User: Which surface of histidine triad nucleotide-binding protein does this minibinder cover?

Target: MNDCLFCKIAAGEIEADILYKDDQILVLKDIRPQAPVHLLVLPVEHHANLGEAAEKAPALLTALLTKCAALGLKFGGDRGYRVVANTGRDGGQTVEHLHFHLLAGRELLWPPG

Starting binder: GKPMSPEDKKQMKKLFEEKEAAFRKQQDYIFNNEDDPDFDETKYALIDEYQAKYEAYMAFYDYFNQ

In silico complex, binder last:
């Protein structure tokens, strides 16, 4: 059994605010939302980050980004949305399980951070 | 930063609280009412409301913190 927070959530071992789940994809509401819509879109299968998933499971990345686009259209609509994947320390990754942040519901400024 | 009077501090708190209320109102509606026939129209109105409160707060904040 791994110590990954998101793997434990996917397995039902830790409670989370789950918006959507299937065999491949888990969608959570972020507990510290940075926008009125702040969702985490992540694979049920454990991959540490974007680079690993791109190498080992590129079709899964397509599914994840397709889900991000569908949620972005639903919740951001004509106003738009932002998708962020943080990798590594300077990229701001704090959990080593690939997750995309979907942000919508306000103007999202440039620069991103 | 510019100095804040007691009245300025009260206004800053009011604007912050209004922004936070609009934030929660949008969240609560969007995640619980996707089947409303007016979902898109209501969603856009709530986005506009939040954006206006956000901008009012930030303008006041920036005046005192720049």
């Amino acid at each position: 059994m791994n110590d990954c927070l998101f793997c434990k959530i996917a397995a039902g071992e830790i409670e989370a605010d789950i918006l959507y789940k299937d065999d491949q994809i888990l969608v959570l509401k972020d507990i510290r939302p940075q926008a009125p819509v702040h969702l985490l879109v992540l694979p049920v299968e454990h991959h540490a980050n974007l680079g690993e998933a791109a190498e080992k499971a590129p079709a899964l990345l397509t599914a994840l980004l397709t889900k991000c686009a569908a949620l972005g259209l639903k919740f951001g609509g004509d106003r738009g949305y932002r998708v962020v994947a943080n990798t590594g320390r300077d990229g701001g990754q704090t959990v080593e399980h690939l997750h995309f942040h979907l942000l919508a519901g306000r103007e999202l400024l440039w620069p991103p951070g | 930063g510019k100095p804040m009077s007691p009245e300025d501090k009260k206004q800053m708190k009011k604007l912050f609280e209004e922004k936070e209320a609009a934030f929660r109102k949008q969240q609560d509606y969007i995640f619980n009412n996707e089947d409303d026939p007016d979902f898109d129209e209501t969603k856009y109105a709530l986005i506009d409301e939040y954006q206006a409160k956000y901008e009012a707060y930030m303008a006041f904040y920036d005046y005192f913190n720049q």

Advisor: Its first helix lies across the target's Pro33 to Val37 stretch, Leu39 and Phe75. Its second runs past the target's Lys74, Arg79 and Gly105 to Glu107. Every structure and binding outcome here is computed, not measured. Each variant is compared with the parent, the best design so far.

User: How does F31Q+F39Y alter recognition of the target?

Advisor: Predicted recognition worsens, and the binder has no reliable placement. Its Phe31 rests against the target's Lys29, Val37, Leu39 and Phe75, while its Phe39 only grazes target Lys74. Polar glutamine probably suits that largely greasy patch poorly, though neither mutation is tested alone.

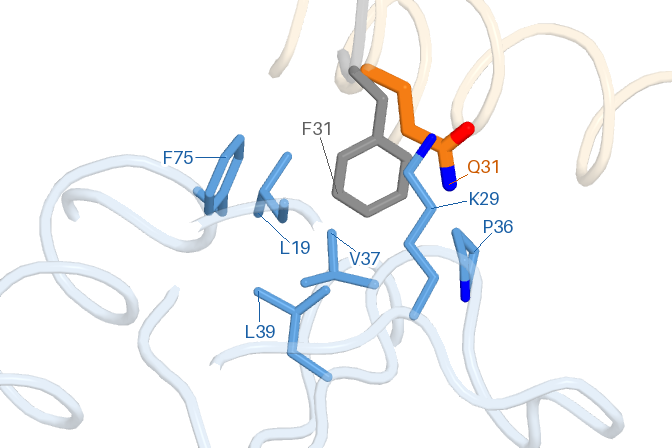
F31Q near target Val37, Leu39 and Phe75, with the old side chain gray, the new one orange and target residues blue. Throughout, dashed lines are the polar contacts of just the one model drawn; a bond that most other predictions lack is treated as absent in the text.

User: What does I47Y do to the bound state?

Advisor: The modelled bound state is essentially unaltered. In the second helix, isoleucine touches target Gly105, and tyrosine also reaches Arg79 and Arg106. The wider contact brings no clear gain, so the parent stays.

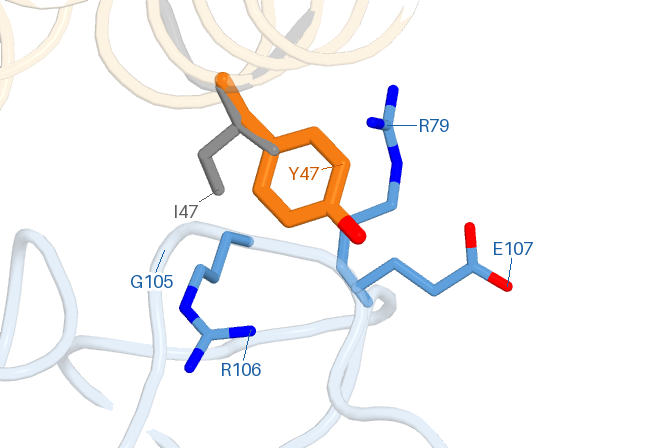
I47Y beside target Arg79, Gly105 and Arg106.

User: How does predicted affinity change with E55D?

Advisor: It falls, and the binding geometry becomes uncertain. Binder Glu55 sits near the like-charged target Glu107. Aspartate keeps that charge and favors helices less, but the contacts do not explain the loss.

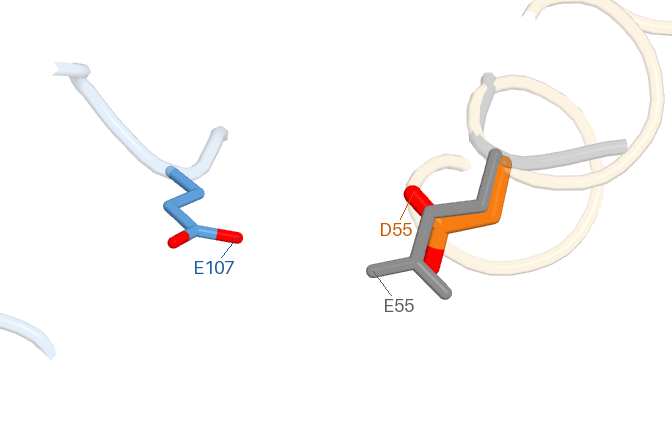
E55D near target Glu107.

User: How does F23H+F39W+D48N+Y50E affect recognition?

Advisor: Predicted recognition worsens, with no dependable pose. The parent's Phe23 and Tyr50 both lean on target Pro36, and its Asp48 pairs with target Arg79. More polar replacements and a lost salt bridge could each hurt, as could added bulk at peripheral position 39.

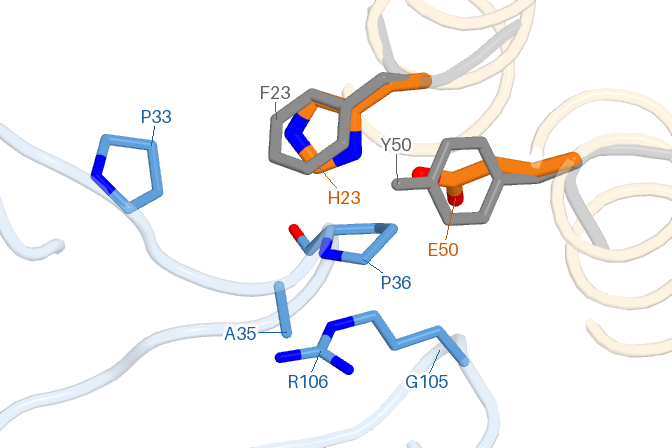
F23H and Y50E around target Pro33, Pro36 and Arg106.

User: What is the impact of Q26A+I30Q+D48N+E55L on the bound state?

Advisor: It is predicted to be destabilised, leaving the placement unresolved. Alanine cannot make binder Gln26's hydrogen bond to the target's Gly105 backbone, and glutamine is more polar than Ile30, which meets target Val37 and Phe75. Neutralising position 55 does not compensate for these changes and the lost charge at 48.

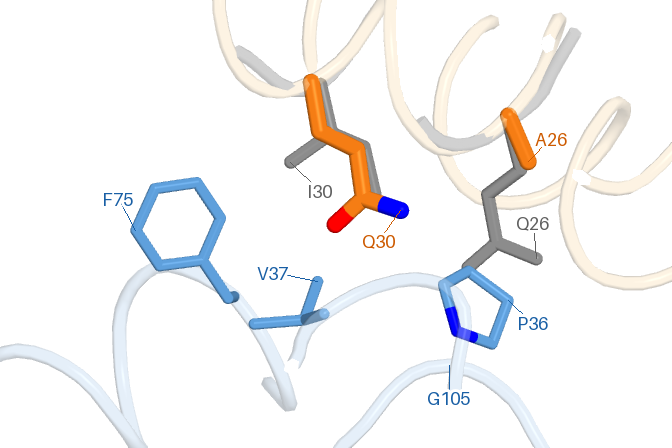
I30Q and Q26A near target Val37, Phe75 and Gly105.

User: Describe the change in predicted affinity from Q27I+K43Q.

Advisor: It falls, and no convincing complex emerges. Binder Gln27 touches target Pro36, while binder Lys43 donates a hydrogen bond to the target's Lys74 backbone. Branching at 27 or shorter reach at 43 might be responsible.

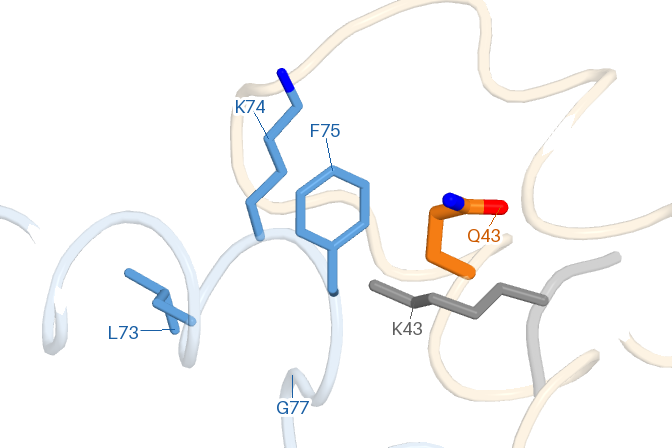
K43Q near target Leu73, Lys74 and Phe75.

User: Does E34K+Y44F alter recognition?

Advisor: Predicted recognition worsens, and the pose is doubtful. Glu34, in the binder's loop, forms a salt bridge with target Lys74, which lysine would turn into repulsion. Phenylalanine also lacks the hydroxyl that lets binder Tyr44 bond to the target's Asp78 backbone. Either loss could matter.

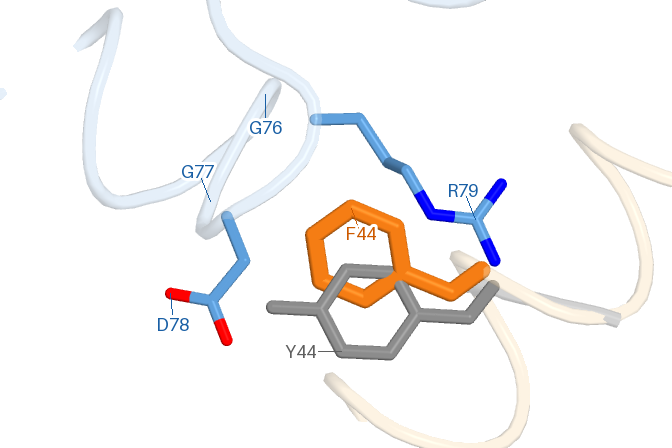
Y44F beside target Asp78 and Arg79.

User: How does the bound state respond to K43V?

Advisor: The modelled complex is destabilised and has no clear arrangement. Valine's short, nonpolar side chain cannot replace lysine's bond to the target's Lys74 backbone, suggesting that a long hydrogen-bond donor helps here.

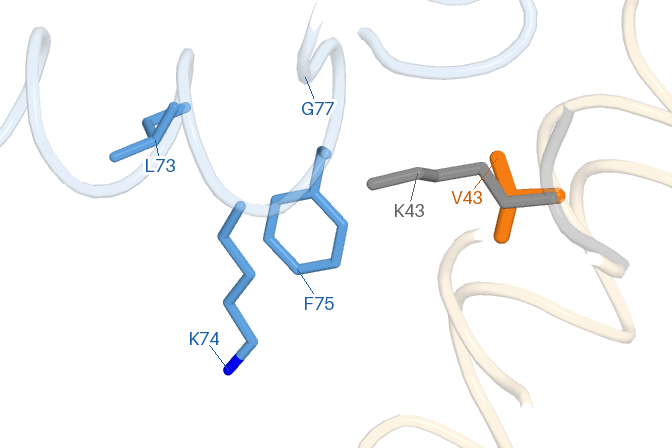
K43V near target Leu73, Lys74 and Gly77.

User: Where does F31L+K43N+Y44I+Y50K take predicted affinity?

Advisor: It falls, without a trustworthy pose. The binder gives up aromatic rings that meet target Phe75, Arg79 and Pro36, and shortens its donor to the target's Lys74 backbone. The individual effects cannot be separated.

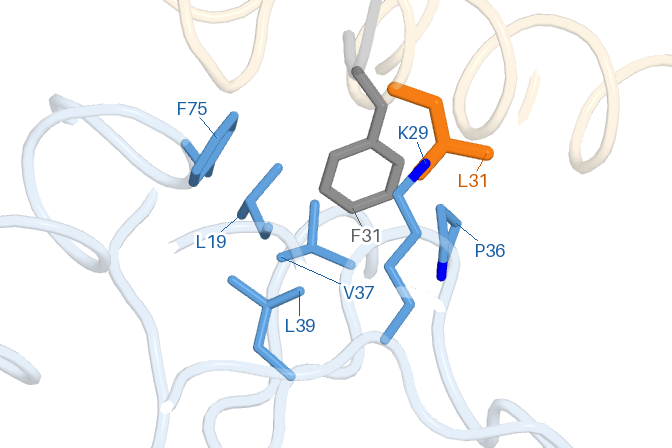
F31L near target Val37, Leu39 and Phe75.

User: How does Y50N alter recognition?

Advisor: Predicted recognition improves greatly, and this variant becomes the parent. Tyrosine lies against target Pro36 and Arg106, whereas the smaller asparagine hydrogen-bonds to the Pro36 backbone. The whole binder shifts: its Phe23 leaves target Pro33, Ala35 and Pro36, and its Glu20 gains a salt bridge with target Lys29. Like charges also approach, binder Lys19 to target Lys29 and binder Glu20 to target Asp17. Removing the ring plausibly permits a better overall seating.

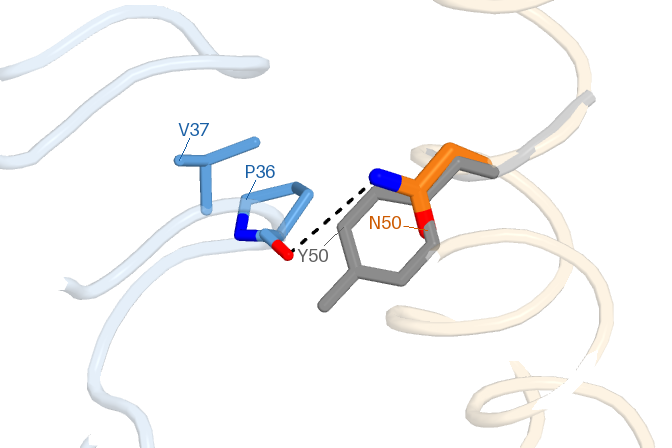
Y50N beside target Pro36 and Val37.

User: What does R24N+I30F+K43Q+Q51F do to the bound state?

Advisor: It is strongly destabilised in the prediction. Binder position 24 loses its salt bridge with target Asp17. Phe30 still touches target Lys74 but loses isoleucine's Phe75 contact and backbone bond to Lys74. Binder Gln43 bonds to the Lys74 backbone and Phe51 keeps target Pro36 and Arg106, so the first-helix losses are the likelier causes.

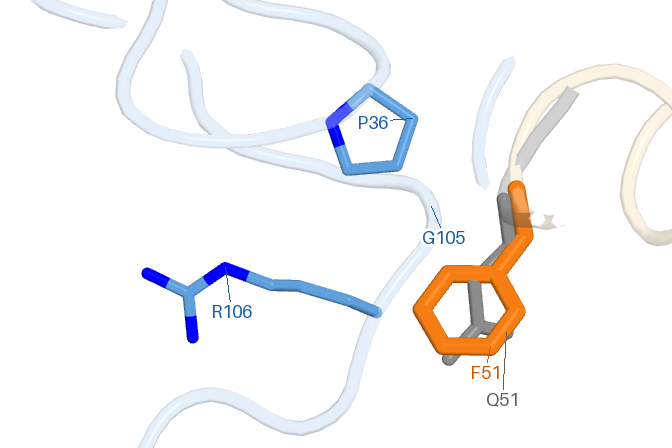
Q51F beside target Pro36 and Arg106.

User: How does predicted affinity respond to R24Y?

Advisor: It holds about steady, so the parent stays. Tyrosine replaces arginine's salt bridge to target Asp17 with a hydrogen bond, while binder Ile47 slips off target Gly76. A neutral donor apparently suffices at 24.

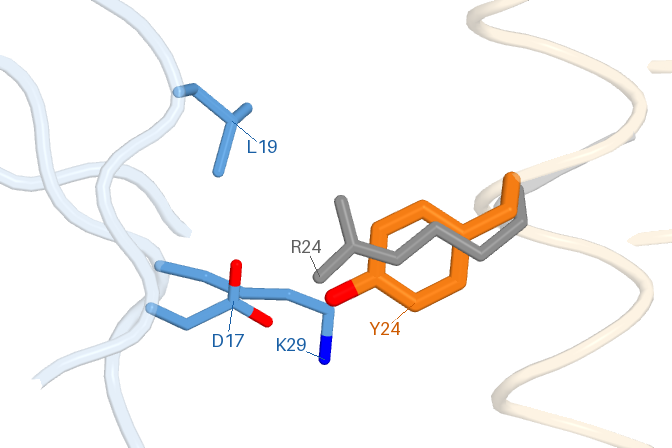
R24Y near target Asp17, Leu19 and Lys29.

User: What happens to recognition with E20F+R24L?

Advisor: Predicted recognition worsens sharply, and the pose becomes unreliable. These first-helix positions form salt bridges with target Lys29 and Asp17, respectively. Nonpolar replacements offer neither charge pairing nor side-chain hydrogen bonds, probably leaving those target charges poorly satisfied.

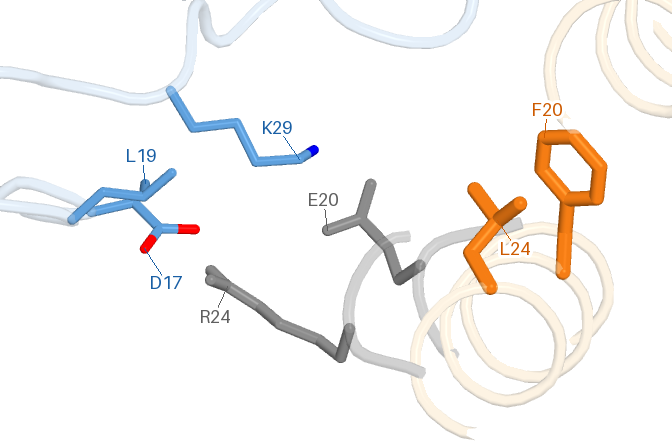
R24L and E20F near target Asp17 and Lys29.

User: How would you characterise the bound state with D48E?

Advisor: It is predicted to be destabilised. Aspartate forms a salt bridge with target Arg79, which the longer glutamate hardly reaches in a useful way. Binder Ile47 and Gln51 pick up Arg79 contacts, but Ile47 leaves target Gly76. Geometry seems to matter as well as charge.

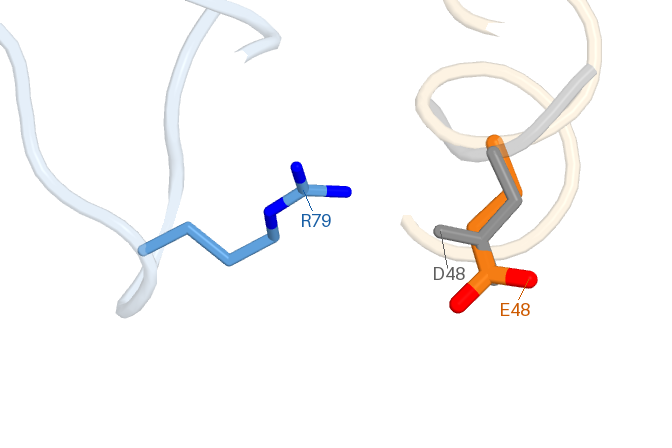
D48E beside target Arg79.

User: And predicted affinity with M58K?

Advisor: It falls steeply, with no credible placement. Met58, in the binder's second helix, has no persistent target contact, so the contacts leave this unexplained.

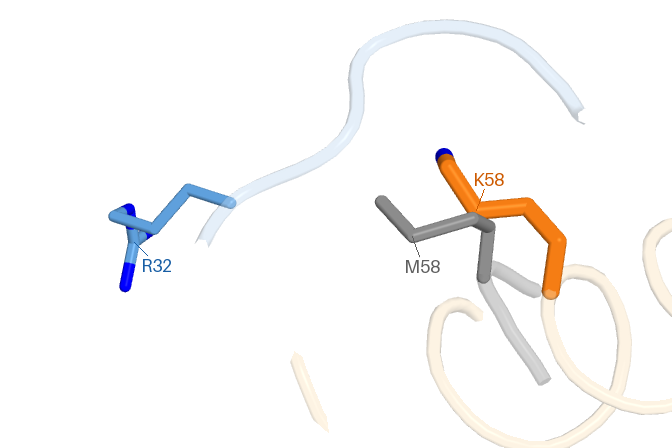
M58K with target Arg32.

User: How does Q26L+K43R alter recognition?

Advisor: Predicted recognition improves, making this the parent. Binder position 26 trades a hydrogen bond to the target's Phe75 backbone for nonpolar contact with that residue. Lys43 only brushes the target in this pose, whereas arginine bonds to the backbone of target Leu73 and Lys74. Its long, multiple-donor side chain suits carbonyls near a helix end, though either mutation could supply the gain.

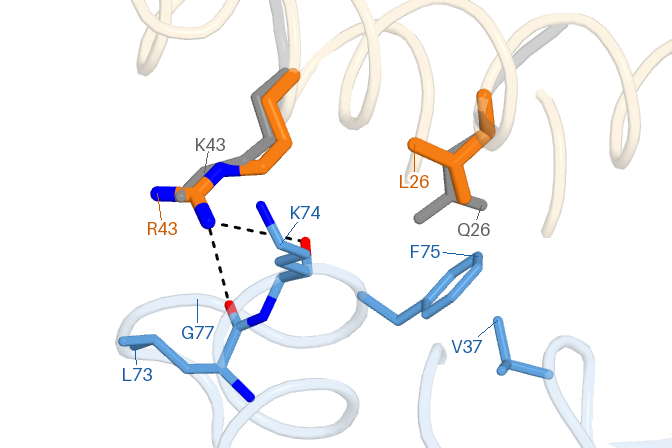
K43R and Q26L near target Leu73, Lys74 and Phe75.

User: What is the impact of L26F+Q27M+I47Y+Q51A on the bound state?

Advisor: The modelled bound state is stabilised, and all of these mutations carry forward. Binder Phe26 adds target Val37 to its Phe75 contact, and Met27 offers a greasier partner to target Leu19 and Phe75. Tyr47 exchanges target Gly76 for Arg79, Gly105 and a bond to the Arg106 backbone, while Ala51 keeps only target Pro36. Binder Ile30 gains a backbone bond to target Lys74, and Tyr44 leaves target Gly77. I47Y alone makes little difference in the earlier pose, so the credit stays with the combination.

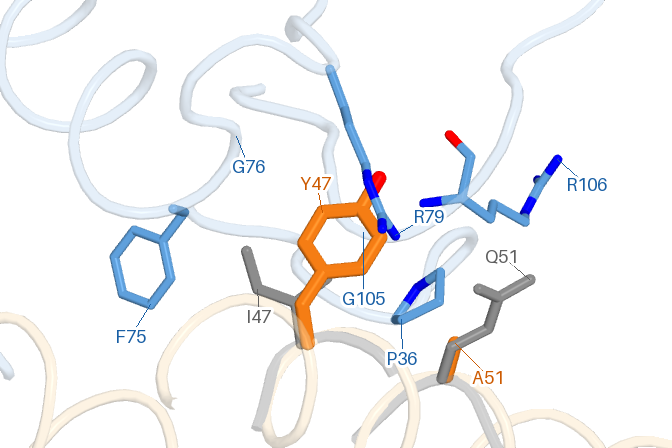
I47Y and Q51A near target Pro36, Arg79, Gly105 and Arg106.

User: Describe the change in predicted affinity from E34D+R43F.

Advisor: It falls. The shorter Asp34 loses the salt bridge with target Lys74. Phe43 rests against target Gly76 and Gly77 but cannot make arginine's hydrogen bonds, and binder Ile30 loses its backbone bond too. The polar grip around target Lys74 apparently loosens.

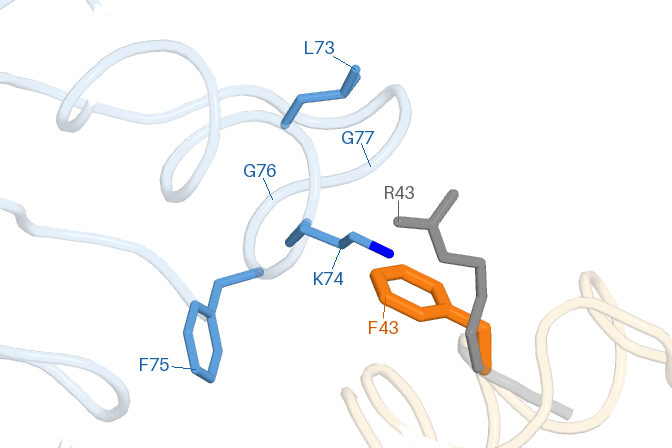
R43F near target Leu73, Lys74, Gly76 and Gly77.

User: How does F23W+N50Y affect recognition?

Advisor: Predicted recognition worsens greatly, with no well-defined pose. Binder Phe23 now nestles among target Leu19, Lys29, Val37, Leu39 and Phe75, where tryptophan may be too large. Tyrosine at 50 removes asparagine's bond to the target's Pro36 backbone and reverses an earlier large gain, so it could account for the loss by itself.

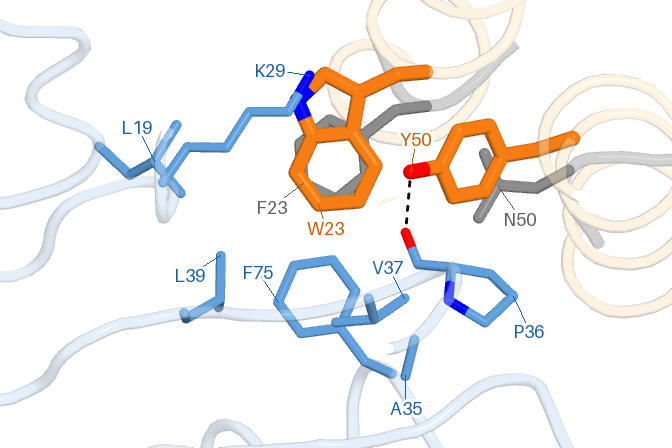
F23W and N50Y near target Leu19, Pro36, Val37 and Phe75.

User: Which design comes out best overall?

Advisor: The one carrying Q26F+Q27M+K43R+I47Y+Y50N+Q51A. It has a confidently modelled interface and is predicted to bind far better than the start.

Final binder: GKPMSPEDKKQMKKLFEEKEAAFRKFMDYIFNNEDDPDFDETRYALYDENAAKYEAYMAFYDYFNQ

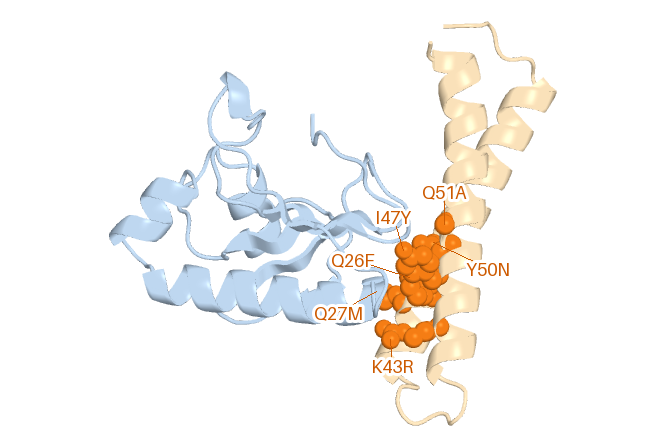
The final complex, with the target pale blue, the binder pale orange and side chains that differ from the start as orange spheres.

User: What does this target want from a binder?

Advisor: The predictions favor a nonpolar first-helix face, with binder Phe23, Phe26, Met27, Ile30 and Phe31 gathered around target Phe75 and reaching Leu19, Val37, Leu39 and Leu71. At binder position 50 they favor compact, polar asparagine bonding to the target's Pro36 backbone, the clearest single gain. Binder Ala51 and Tyr54 cover that same target loop.

Around this core, they favor donors to the target's backbone: binder Arg43 to Leu73 and Lys74, Tyr44 to Asp78, and Tyr47 to Arg106. Charges pair at the rim: binder Glu20 with target Lys29, Glu34 with Lys74, and Asp48 with Arg79. Binder position 24 accepts arginine or tyrosine opposite target Asp17.

Single mutations argue against tyrosine at 50, glutamate at 48, valine at 43, aspartate at 55 and lysine at 58. Combined mutations suggest, less firmly, avoiding polar residues at 30 and 31, extra bulk at 23 and 30, and removal of the rim's polar partners.